# Changing a minibinder against a YqgE/AlgH family protein

The target was a YqgE/AlgH family protein from Spirabiliibacterium, possibly a single domain of it.

Target sequence: MGQLHHHLLIATPAMDDPFFQRSVIYLCEHNDDGAMGLMLNRMTDTSIAELVSKINFMMADNRRVDSDAVVLLGGPVNLDKGFVLHSKCIPPFERSEAISSDIWLTSSLDVLETLGKPNAPEHYLVTIGCCSWSAGQLEAEIRQNMWLVAPCDARILFDTPYSQRWQSAVALLGISASDLSMEGGRA

The starting minibinder had 89 residues: MKLSDFYFDLSDLGFDGSRLLLSFYRPRIYAFDKKNGEDDDFFKKILEYIKKNYKEVEEYLLEKGLTSPHFSYDEFMKELIKYFKKKIK

Computed backbone of the complex, before any changes:
């Protein structure tokens, strides 16, 4: 099994965990030491506009952000931390790492300070928490049919409505969501 | 460098993440309680312990490999309850 960073994990019906069932996860990192990803289809009740408003208050700034995007619940690890996944910016942000040529993860607050300004990333999402797998664990879960794997599609990361992301990801593989549910549910 | 360390602290923004901790733990605890009939007061104590001691709980779960999907939800909850019985008197 090759490295799976910049791929989507798509929960199959075998995934019956209350948190992970029907989830879609973007893998940021996958190596011999483990894996890290961000869940794309679990919303919080905090909008990105609310997050920006807290930043504006801290910085005495009054910028506005178009406000229907929410902060996502990215996973159960680091639930006191935020993660920003975004399209490439030049110059790069202070603490920024490329996952692919087009997708970056940034830990410095400068990325959040750009939101609502012309120099913001063209596309971005914010999560609280992340998913983490220890060495060999993701590979074992895939062998146990808990996940399907698809190449990343940026539309699912940034454009697809949250409630549609699972079925859209399944569709990338040429499988209908209803057919997948019937196959995994056979008893 | 692990990308799971590539975060910003929510406290730097004045954001209280404690309510989000419950979005992960509450459904898992309630599903187990409904199935297995533990004392409701005990489960309330677990939730309060998690809110107060999240980093300790997270470290324990990471050490046990319990932060990713599990084939057996019941095994996850049994280990979690064993941990909390040691911590809550």
């Amino acid at each position: 099994m090759g490295q799976l960073h910049h791929h989507l994990l798509i929960a199959t019906p075998a995934m019956d965990d209350p948190f992970f069932q029907r989830s879609v996860i973007y893998l940021c990192e996958h190596n011999d030491d483990g894996a890290m990803g961000l869940m794309l289809n679990r919303m919080t009740d905090t909008s990105i506009a609310e997050l920006v408003s807290k930043i504006n208050f801290m910085m005495a700034d009054n910028r506005r952000v178009d406000s229907d995007a929410v902060v996502l619940l990215g996973g159960p690890v680091n639930l006191d931390k935020g993660f920003v996944l975004h399209s490439k910016c030049i110059p790069p942000f202070e603490r920024s790492e490329a996952i692919s040529s087009d997708i970056w993860l940034t830990s410095s607050l400068d990325v959040l300070e750009t939101l609502g300004k012309p120099n913001a990333p063209e596309h971005y999402l914010v999560t609280i928490g992340c998913c983490s797998w220890s060495a060999g664990q993701l590979e074992a879960e895939i062998r146990q049919n808990m996940w399907l794997v698809a190449p990343c599609d940026a539309r699912i990361l940034f454009d697809t409505p949250y409630s549609q992301r699972w079925q859209s990801a399944v569709a990338l593989l040429g499988i209908s969501a209803s057919d997948l549910s019937m196959e995994g549910g056979r008893a | 460098m692990k990308l799971s360390d590539f975060y910003f602290d929510l406290s730097d923004l004045g954001f209280d993440g404690s309510r989000l901790l419950l979005s992960f733990y509450r459904p898992r605890i309630y599903a187990f309680d409904k199935k297995n009939g533990e004392d409701d007061d005990f489960f309330k104590k677990i939730l309060e312990y998690i809110k107060k001691n999240y980093k300790e709980v997270e470290e324990y779960l990471l050490e046990k490999g319990l932060t990713s999907p599990h084939f057996s939800y019941d095994e996850f909850m049994k280990e979690l309850i064993k941990y909390f019985k040691k911590k809550i008197k």

The site spanned several target strands and neighboring loops and helices. The binder laid its N-terminal loop along the strands around target G82 and E97, while its helices faced the loops around target F19 and V77. Every structure and binding outcome described here was computed, not measured.

In each round, a script changed the working design, the best one so far, and the variant was compared with it. All changes refer to binder residues.

## Round 1: Y7V and E58N

Y7V with E58N was expected to hurt binding severely. Binder Y7 had rested against target N78, K81 and F83, while E58, in the third helix, touched target V77 and hydrogen-bonded to the N78 backbone. Both replacements were smaller and may have fallen short of those partners, but the variant could not be placed reliably.

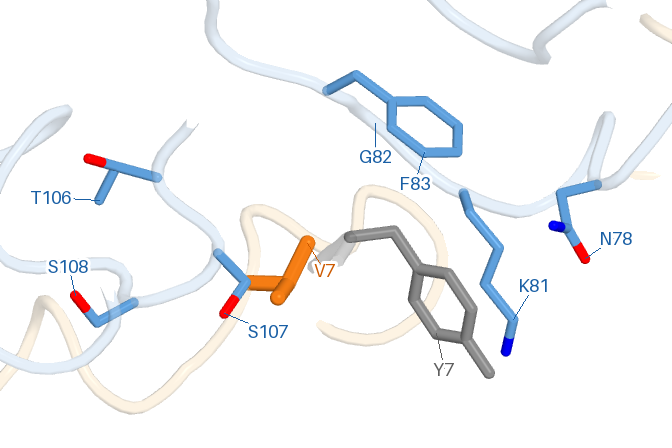
Y7V overlaid on the earlier pose near target N78, K81 and F83, with the old side chain gray, the new one orange and target residues blue. The close-ups each come from a single predicted structure, whose polar contacts are dashed; the discussion ignores those that don't recur across predictions.

## Round 2: Y7F, S68A and P69F

Together, Y7F, S68A and P69F were computed to be highly unfavorable. No dependable pose emerged. Binder loop residue S68 had hydrogen-bonded to target Q137 and E141, and P69 had nestled among target M15, F20, E141 and W147. Losing the serine hydroxyl or swapping a rigid proline for a bulky ring could have unsettled this loop, though Y7F may also have contributed.

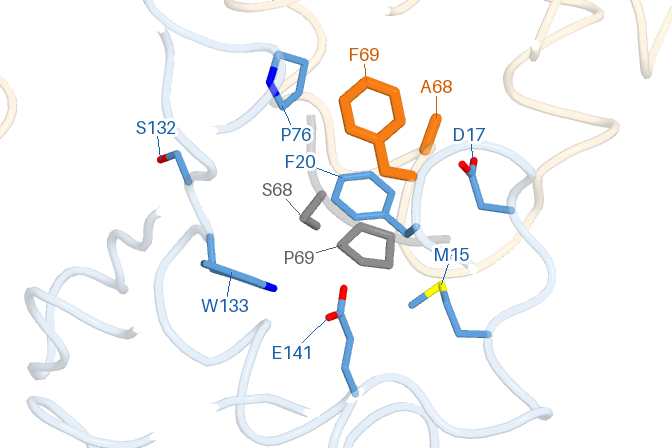
P69F and S68A beside target M15, F20, W133 and E141.

## Round 3: S4T, F6H and L10M

The combination of S4T, F6H and L10M was expected to hurt. Binder F6 had lain across target R95, S96, E97, L105 and S107, whereas the more polar histidine met only R95. T4 lost the serine's contacts with target M36 and N78 and merely grazed K81. Binder M10 kept the leucine's partners, so the losses at positions 4 and 6 seemed likelier causes.

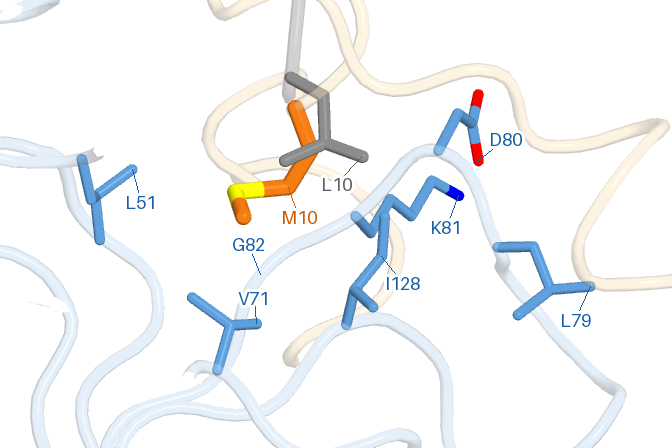
L10M among target D80, K81, G82 and I128.

## Round 4: L3K and F71Y

L3K and F71Y were computed to be strongly unfavorable as a pair, and the binder's placement became uncertain. Binder L3 had tucked against target C28, E29, E97 and L105, where lysine may have fitted poorly despite the nearby acids. Binder F71, beside target Q144 and M146, gained a hydroxyl whose effect could not be separated.

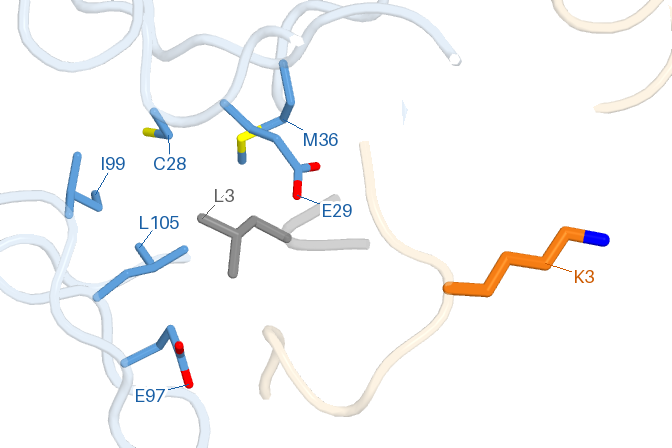
L3K overlaid on the earlier pose near target C28, E29, E97 and L105.

## Round 5: F6Y and F15T

A large loss of binding was expected from F6Y with F15T. The model found no trustworthy pose. Tyrosine added a hydroxyl to the binder ring lying against target E97 and L105, while threonine removed the ring that had touched target I128. Either might have disturbed a nonpolar contact.

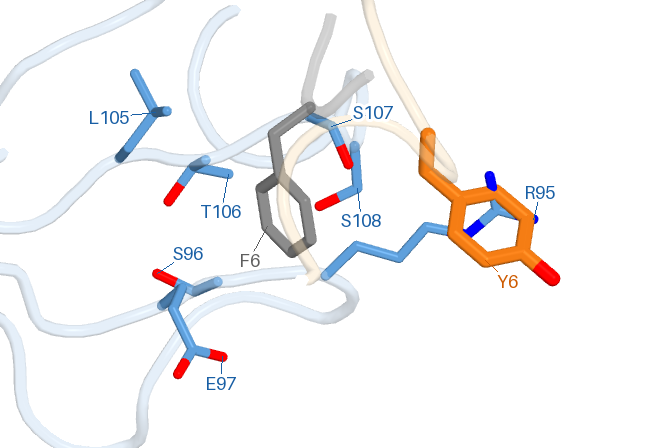
F6Y overlaid on the earlier pose near target R95, E97, L105 and S107.

## Round 6: L13Y, Y25M and N53R

L13Y, Y25M and N53R were together expected to help, and all three entered the working design. Binder L13 had touched only target I55, but tyrosine also reached target M58 and M59, whose flexible, nonpolar side chains suit an aromatic ring. Binder F8 added contacts with target S107, S108 and V111. Positions 25 and 53 made no lasting target contact before or after, so Y13 was the plausible contributor, although it was not tested alone.

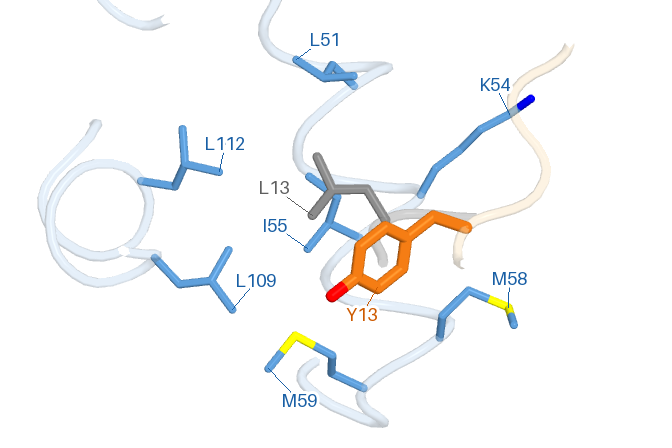
L13Y beside target I55, M58 and M59.

## Round 7: D9Q, K55M and L62E

The set D9Q, K55M and L62E was computed to be very unfavorable. It left the pose unresolved. Binder D9 and K55 had formed salt bridges with target K81 and D80, respectively, although each also sat near a like charge. Neutral replacements could not keep those bridges, and L62E put a charge where the binder had met nonpolar target V77.

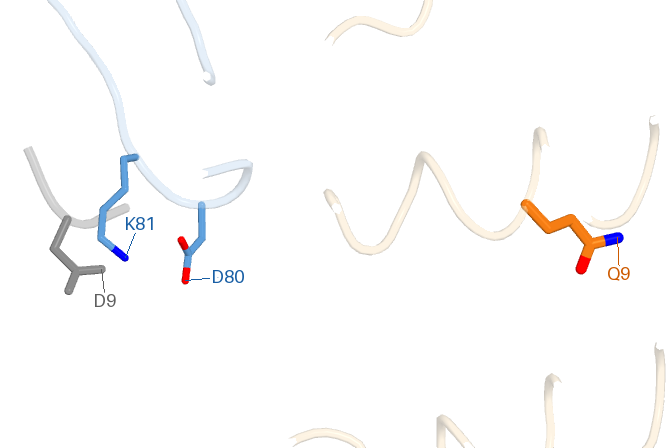
D9Q overlaid on the earlier pose near target D80 and K81.

## Round 8: Y7Q, F8N and G14D

Y7Q, F8N and G14D were expected to hurt badly. Binder F8 had filled a hydrophobic patch including target V84, L109, V111 and L112. Asparagine made backbone hydrogen bonds but gave up that nonpolar packing, and binder Q7 left target K81 and F83 for R95 and S107. Even with a new salt bridge from binder D14 to target K54, polar contacts apparently could not replace the rings.

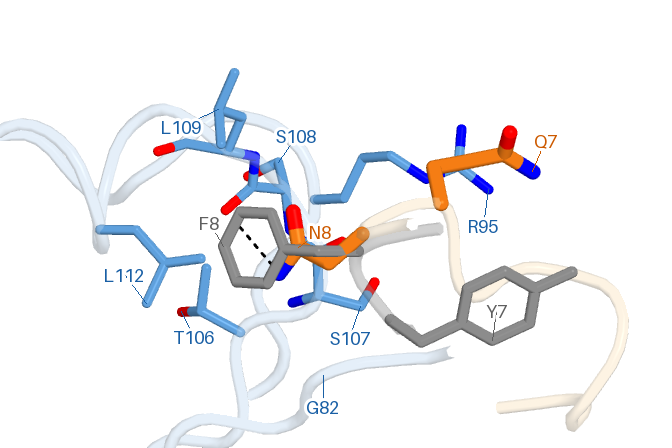
F8N and Y7Q near target G82, R95, S107 and L109.

## Round 9: Y13D and R28K

Pairing Y13D with R28K was computed to be deeply unfavorable. Binder D13 lost the tyrosine's hold on target I55, M58 and M59. In the binder's first helix, K28 preserved the arginine's salt bridge to target D17 and added contact with P18. The likelier problem was therefore the short, charged aspartate facing a nonpolar surface.

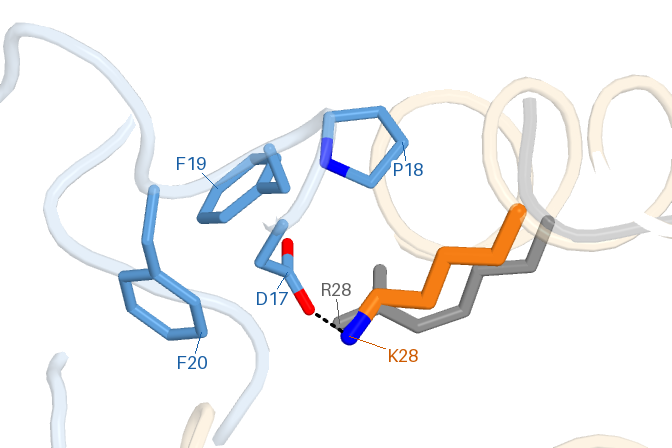
R28K beside target D17, P18 and F19.

## Round 10: Y7F and F8I

Y7F plus F8I was expected to hurt. Binder F7 still touched target K81 and F83. I8 retained the backbone hydrogen bond to target G82 and contact with L109 and L112, but no longer reached V84, T106 or V111. Neighboring binder F6 also slipped off target S96 and E97. This round could not distinguish the missing hydroxyl's effect from that of the smaller side chain.

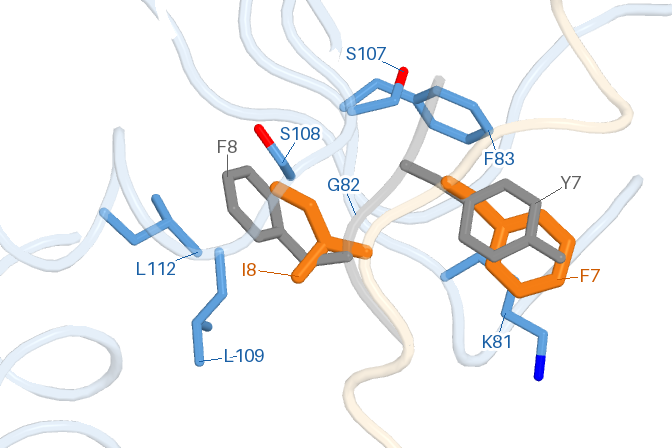
F8I and Y7F near target K81, F83, L109 and L112.

## Round 11: K2M and R28Y

With K2M and R28Y, the computed effect was sharply unfavorable. Binder Y28 touched target D17, P18 and F19 but replaced the D17 salt bridge with a hydrogen bond. Binder K2 had only skimmed target E29, whereas M2 moved to R95 and S107, and binder L3 came away from target C28 and E29. The displaced N-terminus, the lost charge pair or both could have been responsible.

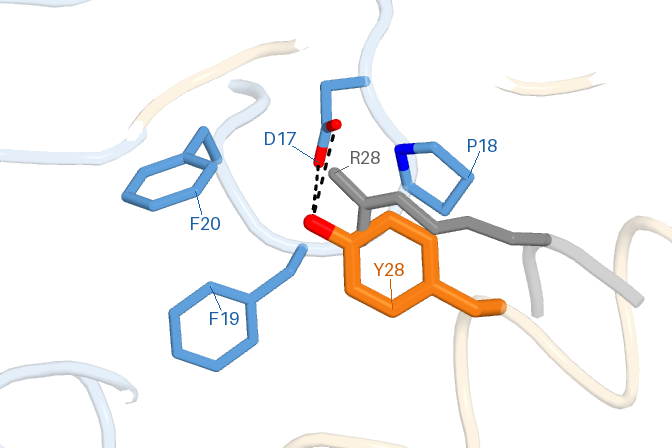
R28Y beside target D17, P18 and F19.

## Round 12: Y13I and K55Y

Y13I and K55Y were jointly computed to be unfavorable. Binder I13 met target K54, I55 and M58 but missed M59, and binder F15 lost contact with target L51 and K54. Binder Y55 hardly reached target D80 and could not reproduce the lysine's salt bridge. As in round 7, a setback accompanied removal of that positive charge.

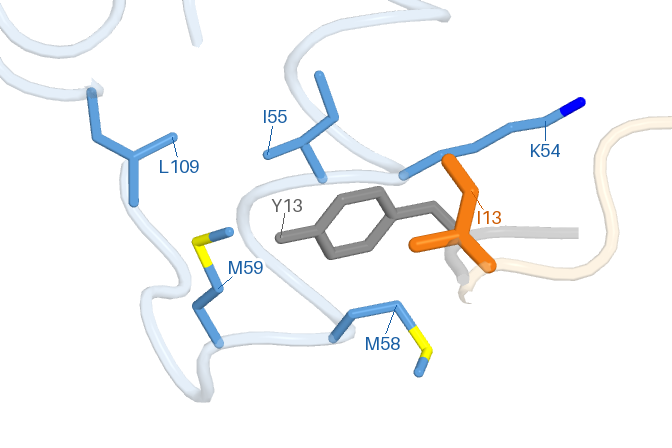
Y13I near target K54, I55, M58 and M59.

## Round 13: L21Y and F24T

L21Y with F24T was expected to help, so both joined the working design. These first-helix positions kept their partners: target L79 for binder Y21, and target F19 and P76 for binder T24. Binder R28 gained packing against target D17 and F19, and binder Y73 reached target D16, while binder D9 lost its salt bridge to target K81. The smaller threonine may have let this face settle closer, though neither change was isolated.

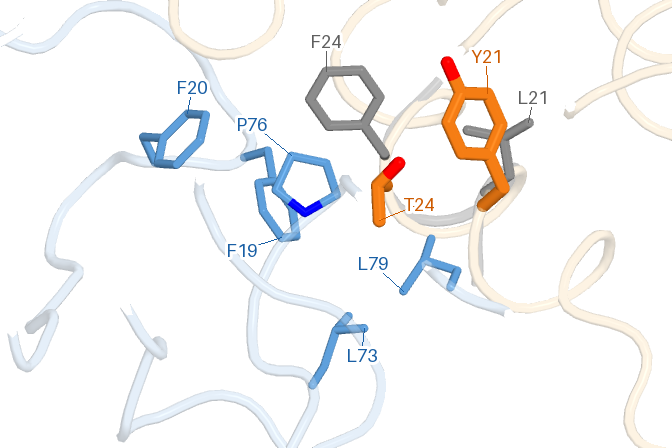
F24T and L21Y beside target F19, P76 and L79.

## Round 14: M1S and F8I

M1S and F8I were computed to be roughly neutral and were not kept. Binder position 1 only brushed target E29 with either residue. I8 again missed target V84, T106 and V111 while holding G82, L109 and L112. Isoleucine thus seemed tolerable here, suggesting that round 10's setback involved Y7F or the earlier design's different surroundings.

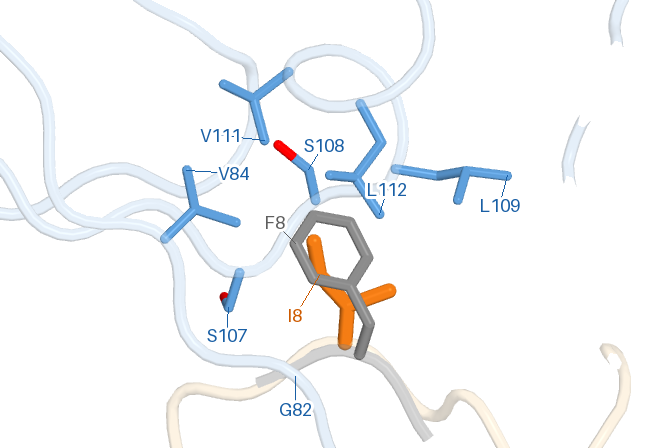
F8I among target G82, V84, L109 and L112.

## Round 15: L10M, P27A and E58T

Binding was expected to suffer greatly from L10M, P27A and E58T. The prediction settled on no reliable arrangement. Binder L10 had sat among target L51, D80, K81, G82 and I128, and P27 had scarcely met target P18. Methionine had preserved position 10's contacts in round 3, so suspicion fell more on losing binder E58's bond to the target N78 backbone, or on altering the first helix at its proline.

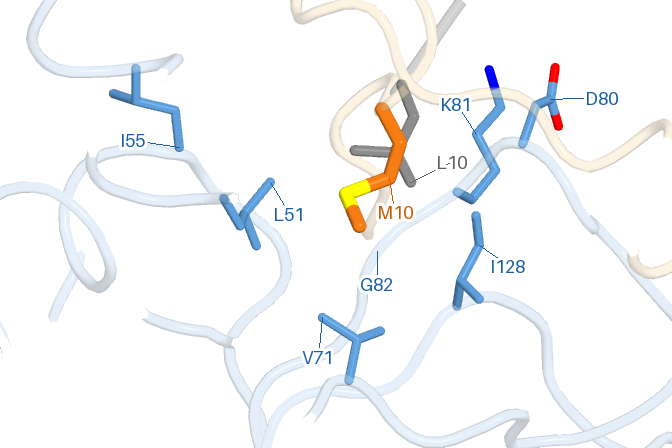
L10M near target L51, D80, G82 and I128.

## Round 16: Y13M and E58S

Y13M combined with E58S was computed to be markedly unfavorable, without a credible pose. Binder Y13 had by then been touching only target I55, which methionine might also have reached. Serine was probably too short to reproduce binder E58's contacts with target V77 and N78. Every variant replacing E58 had lost its pose, although always alongside other changes.

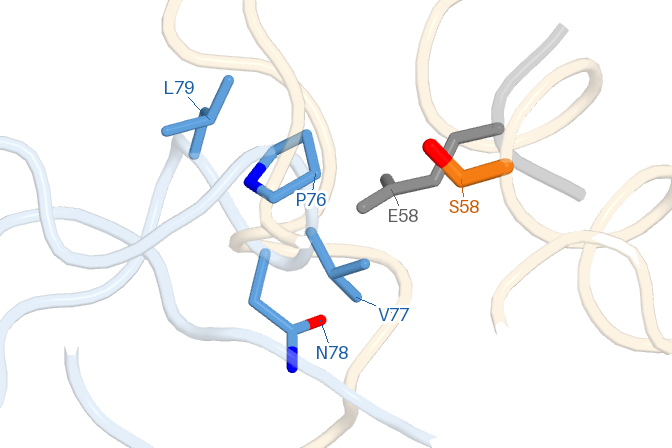
E58S overlaid on the earlier pose near target V77 and N78.

## The best design

The working design from round 13 was the best overall, carrying L13Y, L21Y, F24T, Y25M and N53R. Its modelled interface was confident, and it was predicted to bind far better than the start.

Final sequence: MKLSDFYFDLSDYGFDGSRLYLSTMRPRIYAFDKKNGEDDDFFKKILEYIKKRYKEVEEYLLEKGLTSPHFSYDEFMKELIKYFKKKIK

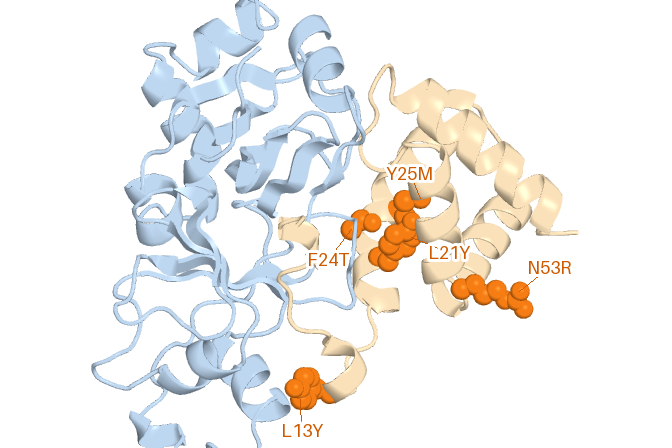
The final complex, with the target pale blue, the binder pale orange and side chains that differ from the start as orange spheres.

## What this target wants from a binder

The predictions favored a largely hydrophobic N-terminal loop, with binder F8 and L10 hydrogen-bonded through their backbones to target G82 and D80. Binder L3 and F6 covered the strand surface around target E97, and Y7 lay against target K81 and F83. Position 8 suited a nonpolar side chain facing target L109 and L112, either phenylalanine or, in the final background, isoleucine. Position 13 did best with tyrosine beside target I55.

On the binder's helices, the predictions favored Y21 and the small T24 as a pair, facing target L79, F19 and P76. They also favored keeping a positive residue at binder 28 for target D17, lysine at 55 for target D80, and glutamate at 58 for the target N78 backbone.

Since changes always came in groups, the cautions were inferences. The predictions argued against polar or charged replacements at binder positions 3, 6, 8 and 15, aspartate at 13, shortening E58, and reworking S68 and P69 together. New hydrogen bonds or salt bridges were not predicted to make up for lost hydrophobic packing.